Substitutions in a minibinder against a STAS domain-containing protein

The target was a STAS domain-containing protein from Oscillospiraceae.

Target sequence: MINVELDSKKKAVKVTASGMLKADEVNSYLNELQEIVKKIDPSQYALIIDAREQKAIAPDALPCLEKALKLYTEIPFAKRFSVVLESAVAMQQVKRVGKDEVDQFIMVTSVEEVYKNL

Starting binder sequence: SREKATRYRNRLEFVKILYERMGIDTSEIVAVMAKIKRLLETNASEAEYQKVFEESDRLFEKADQ

Structure prediction before any mutation:
């Protein structure tokens, strides 16, 4: 499951991911994210990726994850935060498909830590 | 150099958390992260940045093995 929330008060776009990601879920949420980005100036907003409840990514969803990571870094957000995955296996998958993107994210352990740094 | 140092800090933090979850010692990573923090907090020279980037690159190469 993936959920996208716009918080215009906090100037944040929050993506929450849980369970095993499927390719069609990733594609659907990327469309929703792009529609939200049309409504804002992304240079005024932080992106928050909360994937703490995300499990290992299915092999057929890895290309969609790669596409998502590129989109996150192509949209000129003011800051990018990753609430770190609990799974070492999933972290290795992210490192592999997003090696050029991962260092553009500030790593945090909670959403509260993000809001302290806004 | 400040932008590169920020990206290096982010990557070191990722590797540190990964190592913690795998039970691998993080003390070398923490030491280099402290050096990057000092660079960002002070008016460090390009030579000082380059030395710490080289230390970081060695850690990244080691993590990829």

All structures and effects described here came from computation, not from experiment.

Mutant 1. The binder's Asn10→Tyr mutant showed far poorer predicted binding than the starting design, which remained the template. Asn10, in helix 1, had rested against target Asp103 and Phe105 and hydrogen-bonded to the backbone of both. With tyrosine, the binder could not be placed reliably, probably because a bulky ring cannot reproduce the close backbone bonding of a small amide.

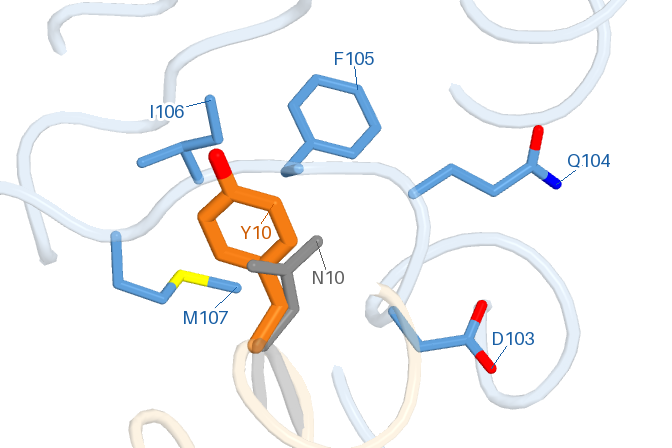
Binder Asn10→Tyr, overlaid on the template's pose near target Asp103 to Met107, with the old side chain gray, the new one orange and target residues blue. Here and below, any dashes link polar atoms that lie close in one sampled model; the text follows the consensus of the predictions, so the two can differ.

Mutant 2. The Arg7→Pro mutant was expected to bind much more weakly than the template and was dropped. Arg7, in helix 1, had lain against target Asp103 and Gln104, forming a salt bridge with the aspartate. No dependable complex emerged with proline, which removed the positive charge and may also have disturbed the helix.

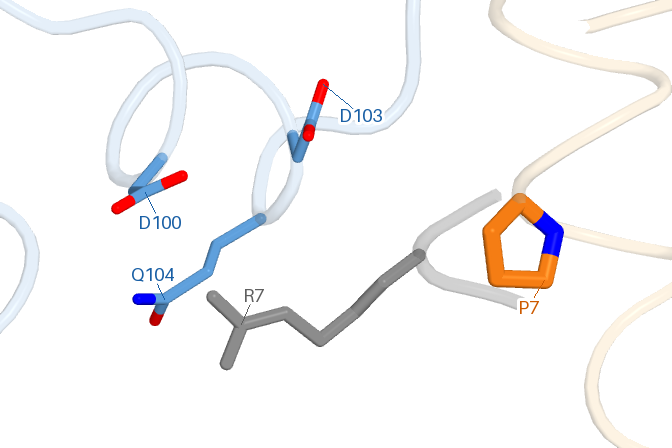
Binder Arg7→Pro beside target Asp100, Asp103 and Gln104.

Mutant 3. For the binder carrying Phe14→Tyr, modelled association was strongly disfavored relative to the template, so phenylalanine stayed. Its ring had projected from helix 1 among target Met91, Lys95, Val102 and Met107. Tyrosine added only a hydroxyl, yet left the binding mode uncertain, suggesting that this largely nonpolar site had no room or no hydrogen-bonding partner for that group.

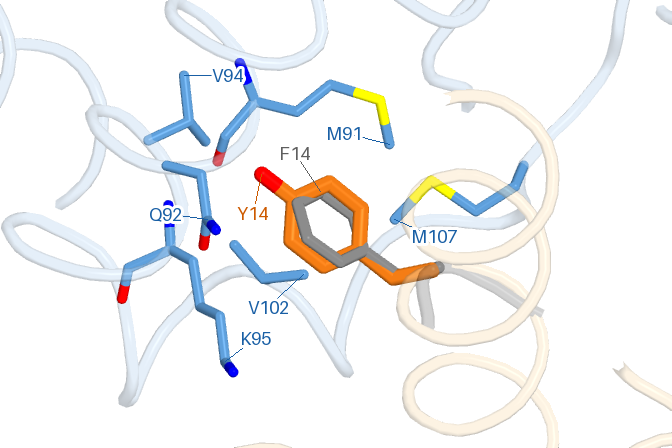
Binder Phe14→Tyr, overlaid on the template's pose among target Met91, Lys95, Val102 and Met107.

Mutant 4. With Asn10→Phe, predicted binding deteriorated sharply, and the template was kept. Phenylalanine has no polar group to replace the hydrogen bonds to the backbone of target Asp103 and Phe105, and no convincing arrangement of the two chains was found. The similar result with tyrosine suggested that a ring was unsuitable here, with or without a hydroxyl.

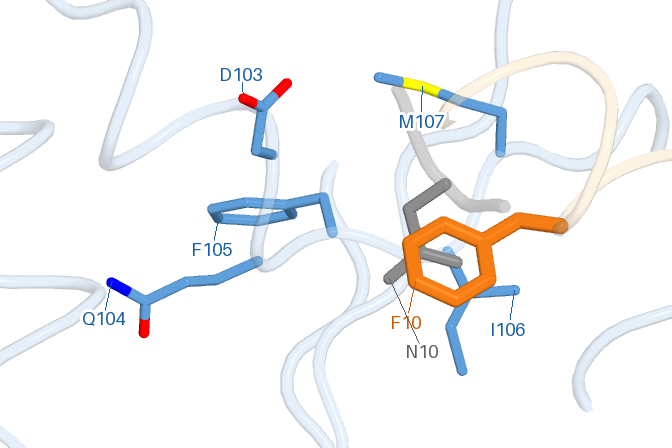
Binder Asn10→Phe beside target Asp103 to Met107.

Mutant 5. Binding was computed for the Glu13→Val mutant, and the result was approximate parity with the template, which was retained. Both side chains reached from helix 1 to target Met107, and binder Ile17 gained a contact with target Thr109. Touching the methionine apparently did not require a negative charge.

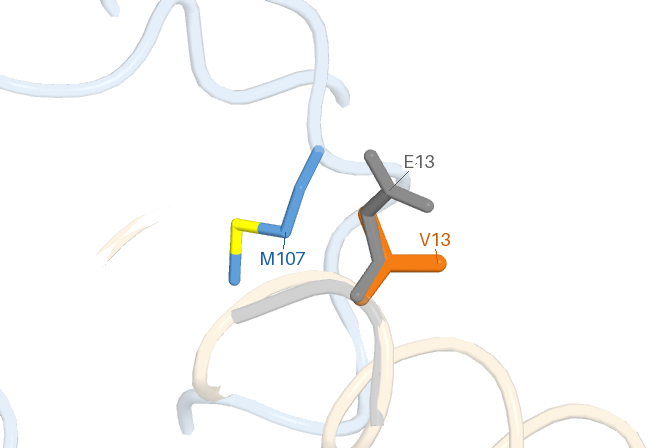
Binder Glu13→Val next to target Met107.

Mutant 6. The Glu13→Gln mutant showed essentially unchanged predicted binding and was not adopted. Glutamine kept the contact with target Met107 and added a hydrogen bond to its backbone. Such a bond can bring little net benefit, since both partners must give up bonds to water, and that may have happened here.

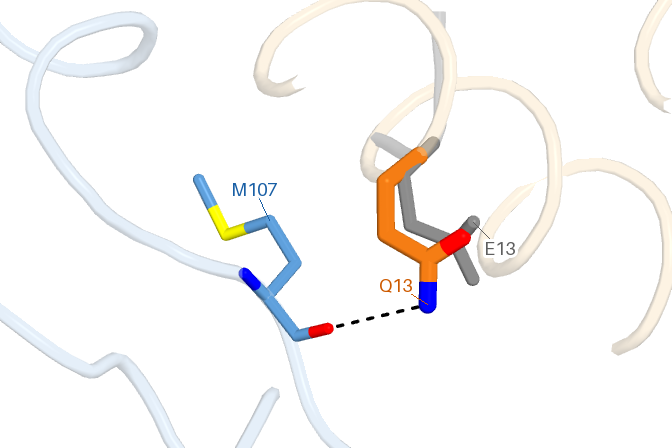
Binder Glu13→Gln next to target Met107.

Mutant 7. The Arg7→Met mutant was expected to bind far more weakly than the template and was discarded. Methionine could not form arginine's salt bridge with target Asp103, and the binder's position became uncertain. Because methionine, unlike proline, suits a helix, the two results together pointed to the loss of arginine's charged group as the likely cause.

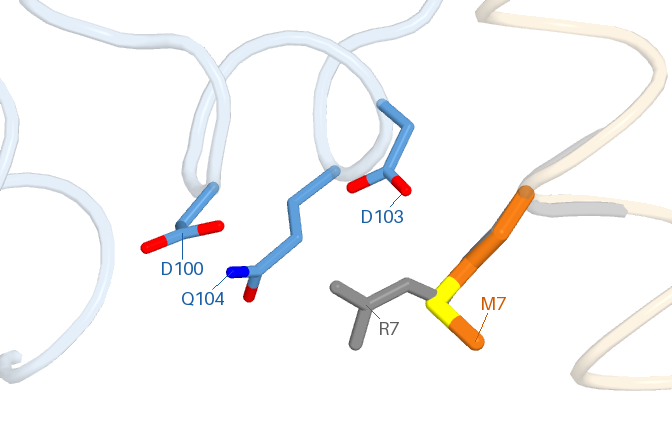
Binder Arg7→Met, overlaid on the template's pose near target Asp100, Asp103 and Gln104.

Mutant 8. For the binder carrying Asn10→Trp, predicted association was heavily disfavored, leaving the starting design as the template. Asparagine's backbone bonds to target Asp103 and Phe105 gave way to no trustworthy interface. Like the other aromatic residues, tryptophan was presumably too large to sit so close to the target's main chain.

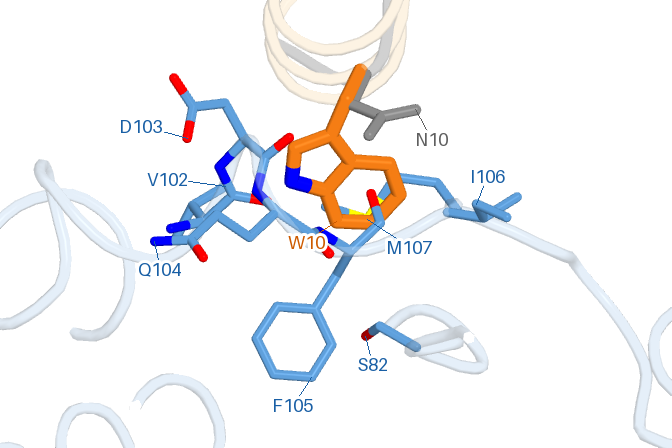
Binder Asn10→Trp, overlaid on the template's pose near target Ser82 and Val102 to Met107.

Mutant 9. With Val15→Glu, predicted binding improved, and this mutant became the template. Val15, in helix 1, had made no consistent contact with the target, whereas glutamate reached target Lys95 and formed a salt bridge. Binder Arg11 also came near that lysine, but the new attraction appeared to outweigh any repulsion between the two positive charges.

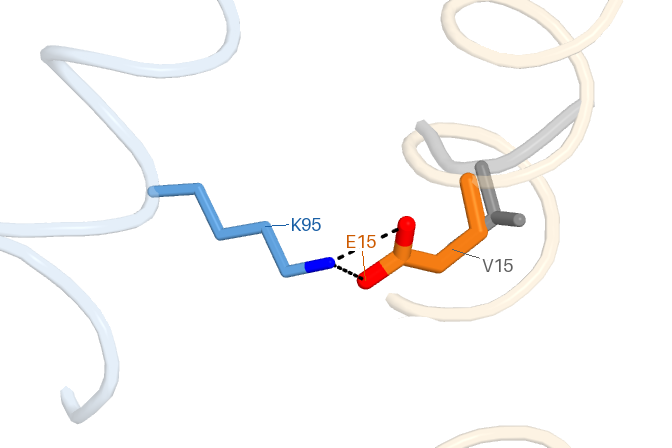
Binder Val15→Glu beside target Lys95.

Mutant 10. Binding was modelled for the Ile17→His mutant, and the result was a gain over the template, so His17 was carried forward with Glu15. Isoleucine, in helix 1, had touched target Val84, Met91 and Met107, while the more polar histidine touched only Val84. Binder Arg21 also lost a hydrogen bond to the backbone of target Glu86. These losses did not explain the improvement.

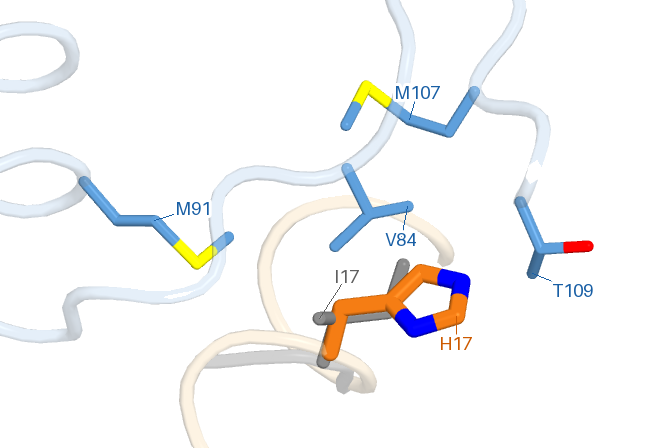
Binder Ile17→His with target Val84, Met91, Met107 and Thr109.

Mutant 11. The mutant combining Asn10→Lys and Met22→Leu showed poorer predicted binding than the template, and neither substitution was kept. Lysine lay along target Asp103, Gln104, Phe105 and Ile106 but lacked asparagine's hydrogen bond to the Asp103 backbone. Farther along helix 1, Met22 had only grazed target Ala88 and Gln92, whereas leucine settled against Ala88. Binder His17 also gained contact with target Met107. The missing hydrogen bond was a plausible cause, consistent with the other Asn10 mutants, but the two substitutions could not be judged separately.

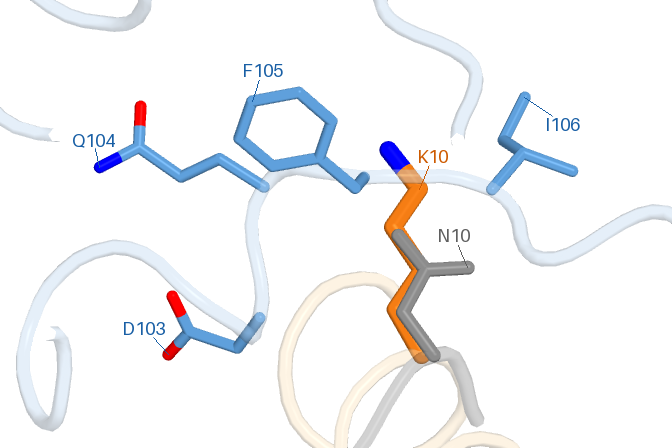
Binder Asn10→Lys beside target Asp103, Gln104, Phe105 and Ile106.

Mutant 12. The mutant with Arg9→Tyr and Glu13→Ser, both in helix 1, was expected to bind more strongly than the template and replaced it. Neither arginine nor tyrosine at position 9 engaged the target steadily, and serine touched target Met107 as glutamate had. Two charged side chains had become neutral, but the contacts offered no reason for the gain, and neither substitution could be credited alone.

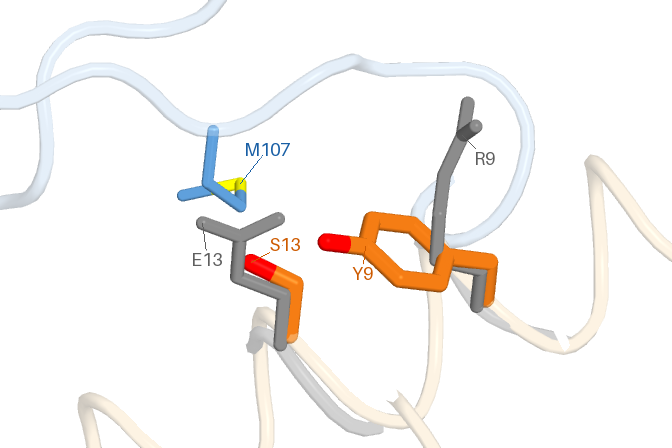
Binder Arg9→Tyr and Glu13→Ser, with target Met107.

Mutant 13. For the binder carrying Arg2→Lys, computed association was roughly on par with the template, which stayed in place. Neither side chain, at the beginning of helix 1, made lasting contact with the target. Exchanging one positive residue for another there presumably changed little that the target could sense.

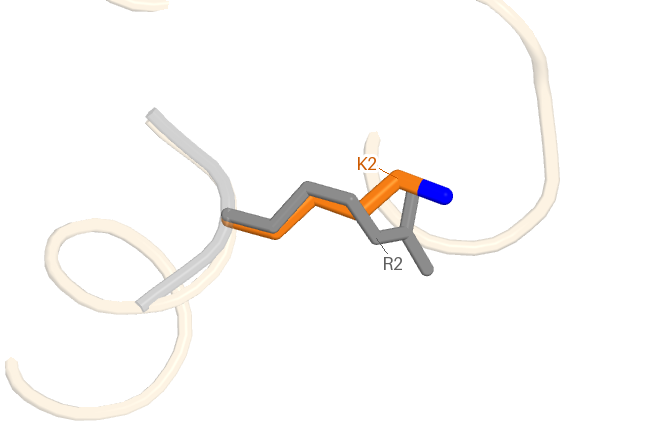
Binder Arg2→Lys, with no target residue near enough to be drawn.

Mutant 14. With Ser1→Met, predicted binding remained about the same, and serine was retained. Neither residue in this terminal loop position held a contact with the target. A salt bridge appeared elsewhere, between binder Asp64 in helix 3 and target Lys99, without evident benefit.

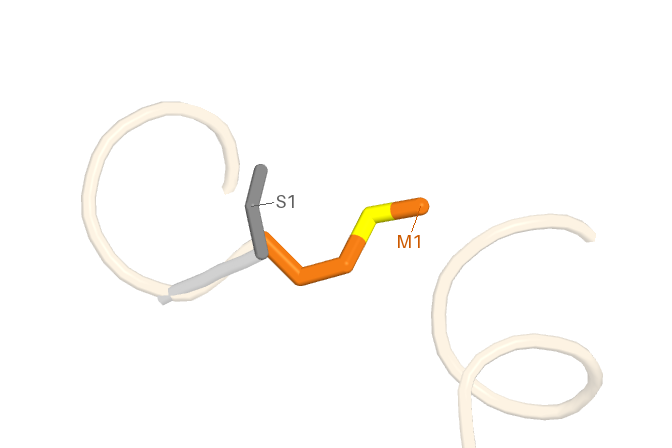
Binder Ser1→Met, with no target residue close enough to show.

Mutant 15. Binding was computed for Glu15→Leu together with Arg21→Leu, and the result was a large loss relative to the template, so both were rejected. Glu15 had paired with target Lys95, while Arg21, also in helix 1, had touched target Ala88 and hydrogen-bonded to the backbone of target Leu85. Leucine side chains could supply neither polar interaction, and the mutant had no well-defined placement. Either substitution, or both, could have been responsible.

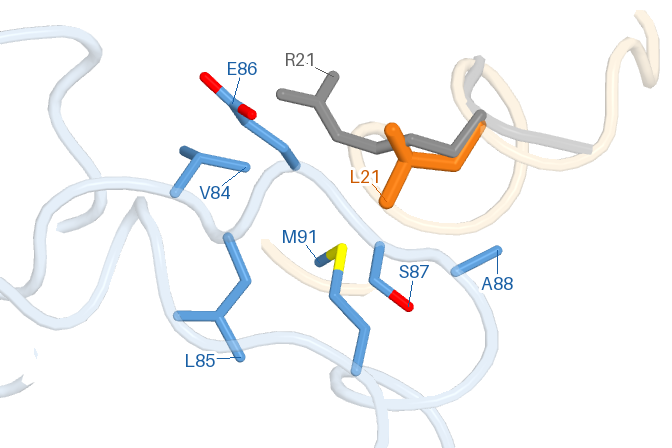
Binder Arg21→Leu, overlaid on the template's pose near target Val84 to Ala88 and Met91.

Mutant 16. The mutant combining Glu15→Tyr and His17→Tyr showed much poorer predicted binding, and the template stood. The first substitution removed the charge that paired with target Lys95, and the second put a larger ring where histidine had met target Val84. No reliable complex was obtained. The lost salt bridge and crowding were both possible causes, but they could not be told apart.

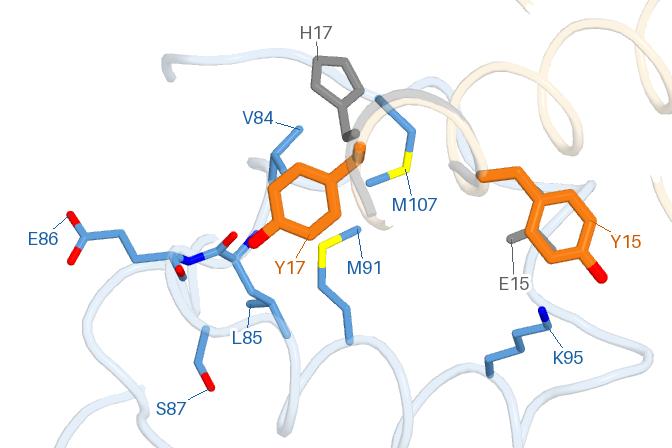
Binder Glu15→Tyr and His17→Tyr, overlaid on the template's pose near target Val84, Met91, Lys95 and Met107.

Mutant 17. The Phe14→Leu mutant was expected to bind more weakly than the template and was set aside. Leucine kept the contacts with target Lys95, Val102 and Met107 but lost those with Met91 and Val94. Binder Arg7, Asn10 and Arg21 gained hydrogen bonds to the target backbone at Asp100, Phe105 and Glu86, respectively, which apparently did not compensate. Taken with the tyrosine result, this suggested a site closely matched to phenylalanine in size and polarity.

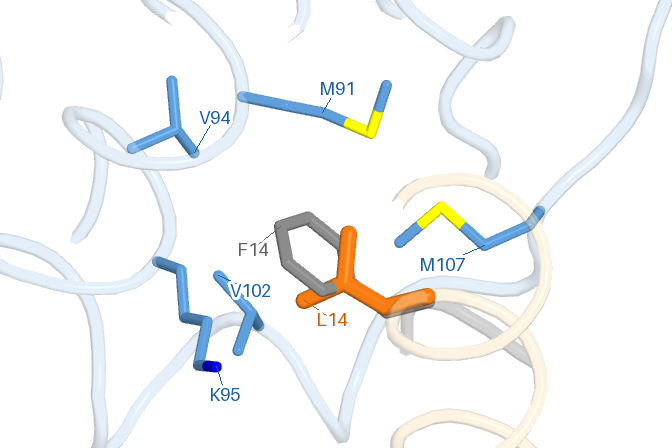
Binder Phe14→Leu among target Met91, Val94, Lys95, Val102 and Met107.

The best design overall was mutant 12, which carried Arg9→Tyr, Glu13→Ser, Val15→Glu and Ile17→His. It was predicted to bind far better than the starting design, and its interface was modelled with confidence.

Final binder sequence: SREKATRYYNRLSFEKHLYERMGIDTSEIVAVMAKIKRLLETNASEAEYQKVFEESDRLFEKADQ

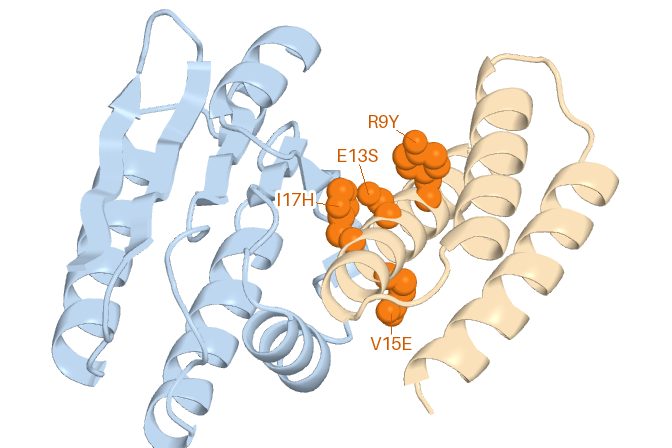
The whole final complex, with the target pale blue, the binder pale orange and the side chains that differ from the start as orange spheres.

The predictions favored a binder that laid helix 1 across the target surface between Val84 and Met107. At the center, they favored Phe14 against target Met91, Val94, Lys95, Val102 and Met107. Binder Leu18, which was never varied, extended that packing to target Ala88, Met91 and Gln92. On one side, the preferred binder residues were a positive Arg7 to pair with target Asp103 and a compact Asn10 amide to bond to its backbone. On the other, His17 was preferred to isoleucine beside target Val84, and Arg21 bonded to the backbone of target Leu85, although its contribution was never isolated. An acidic Glu15 was favored near target Lys95, which also paired with binder Asp64 from helix 3.

Binder position 13 tolerated varied side chains, with Ser13 favored in combination with Tyr9, and the substitutions at positions 1 and 2 made little difference. The predictions argued against aromatic residues at position 10, uncharged replacements for Arg7, a smaller or hydroxyl-bearing side chain at position 14, and the paired substitutions that removed Glu15.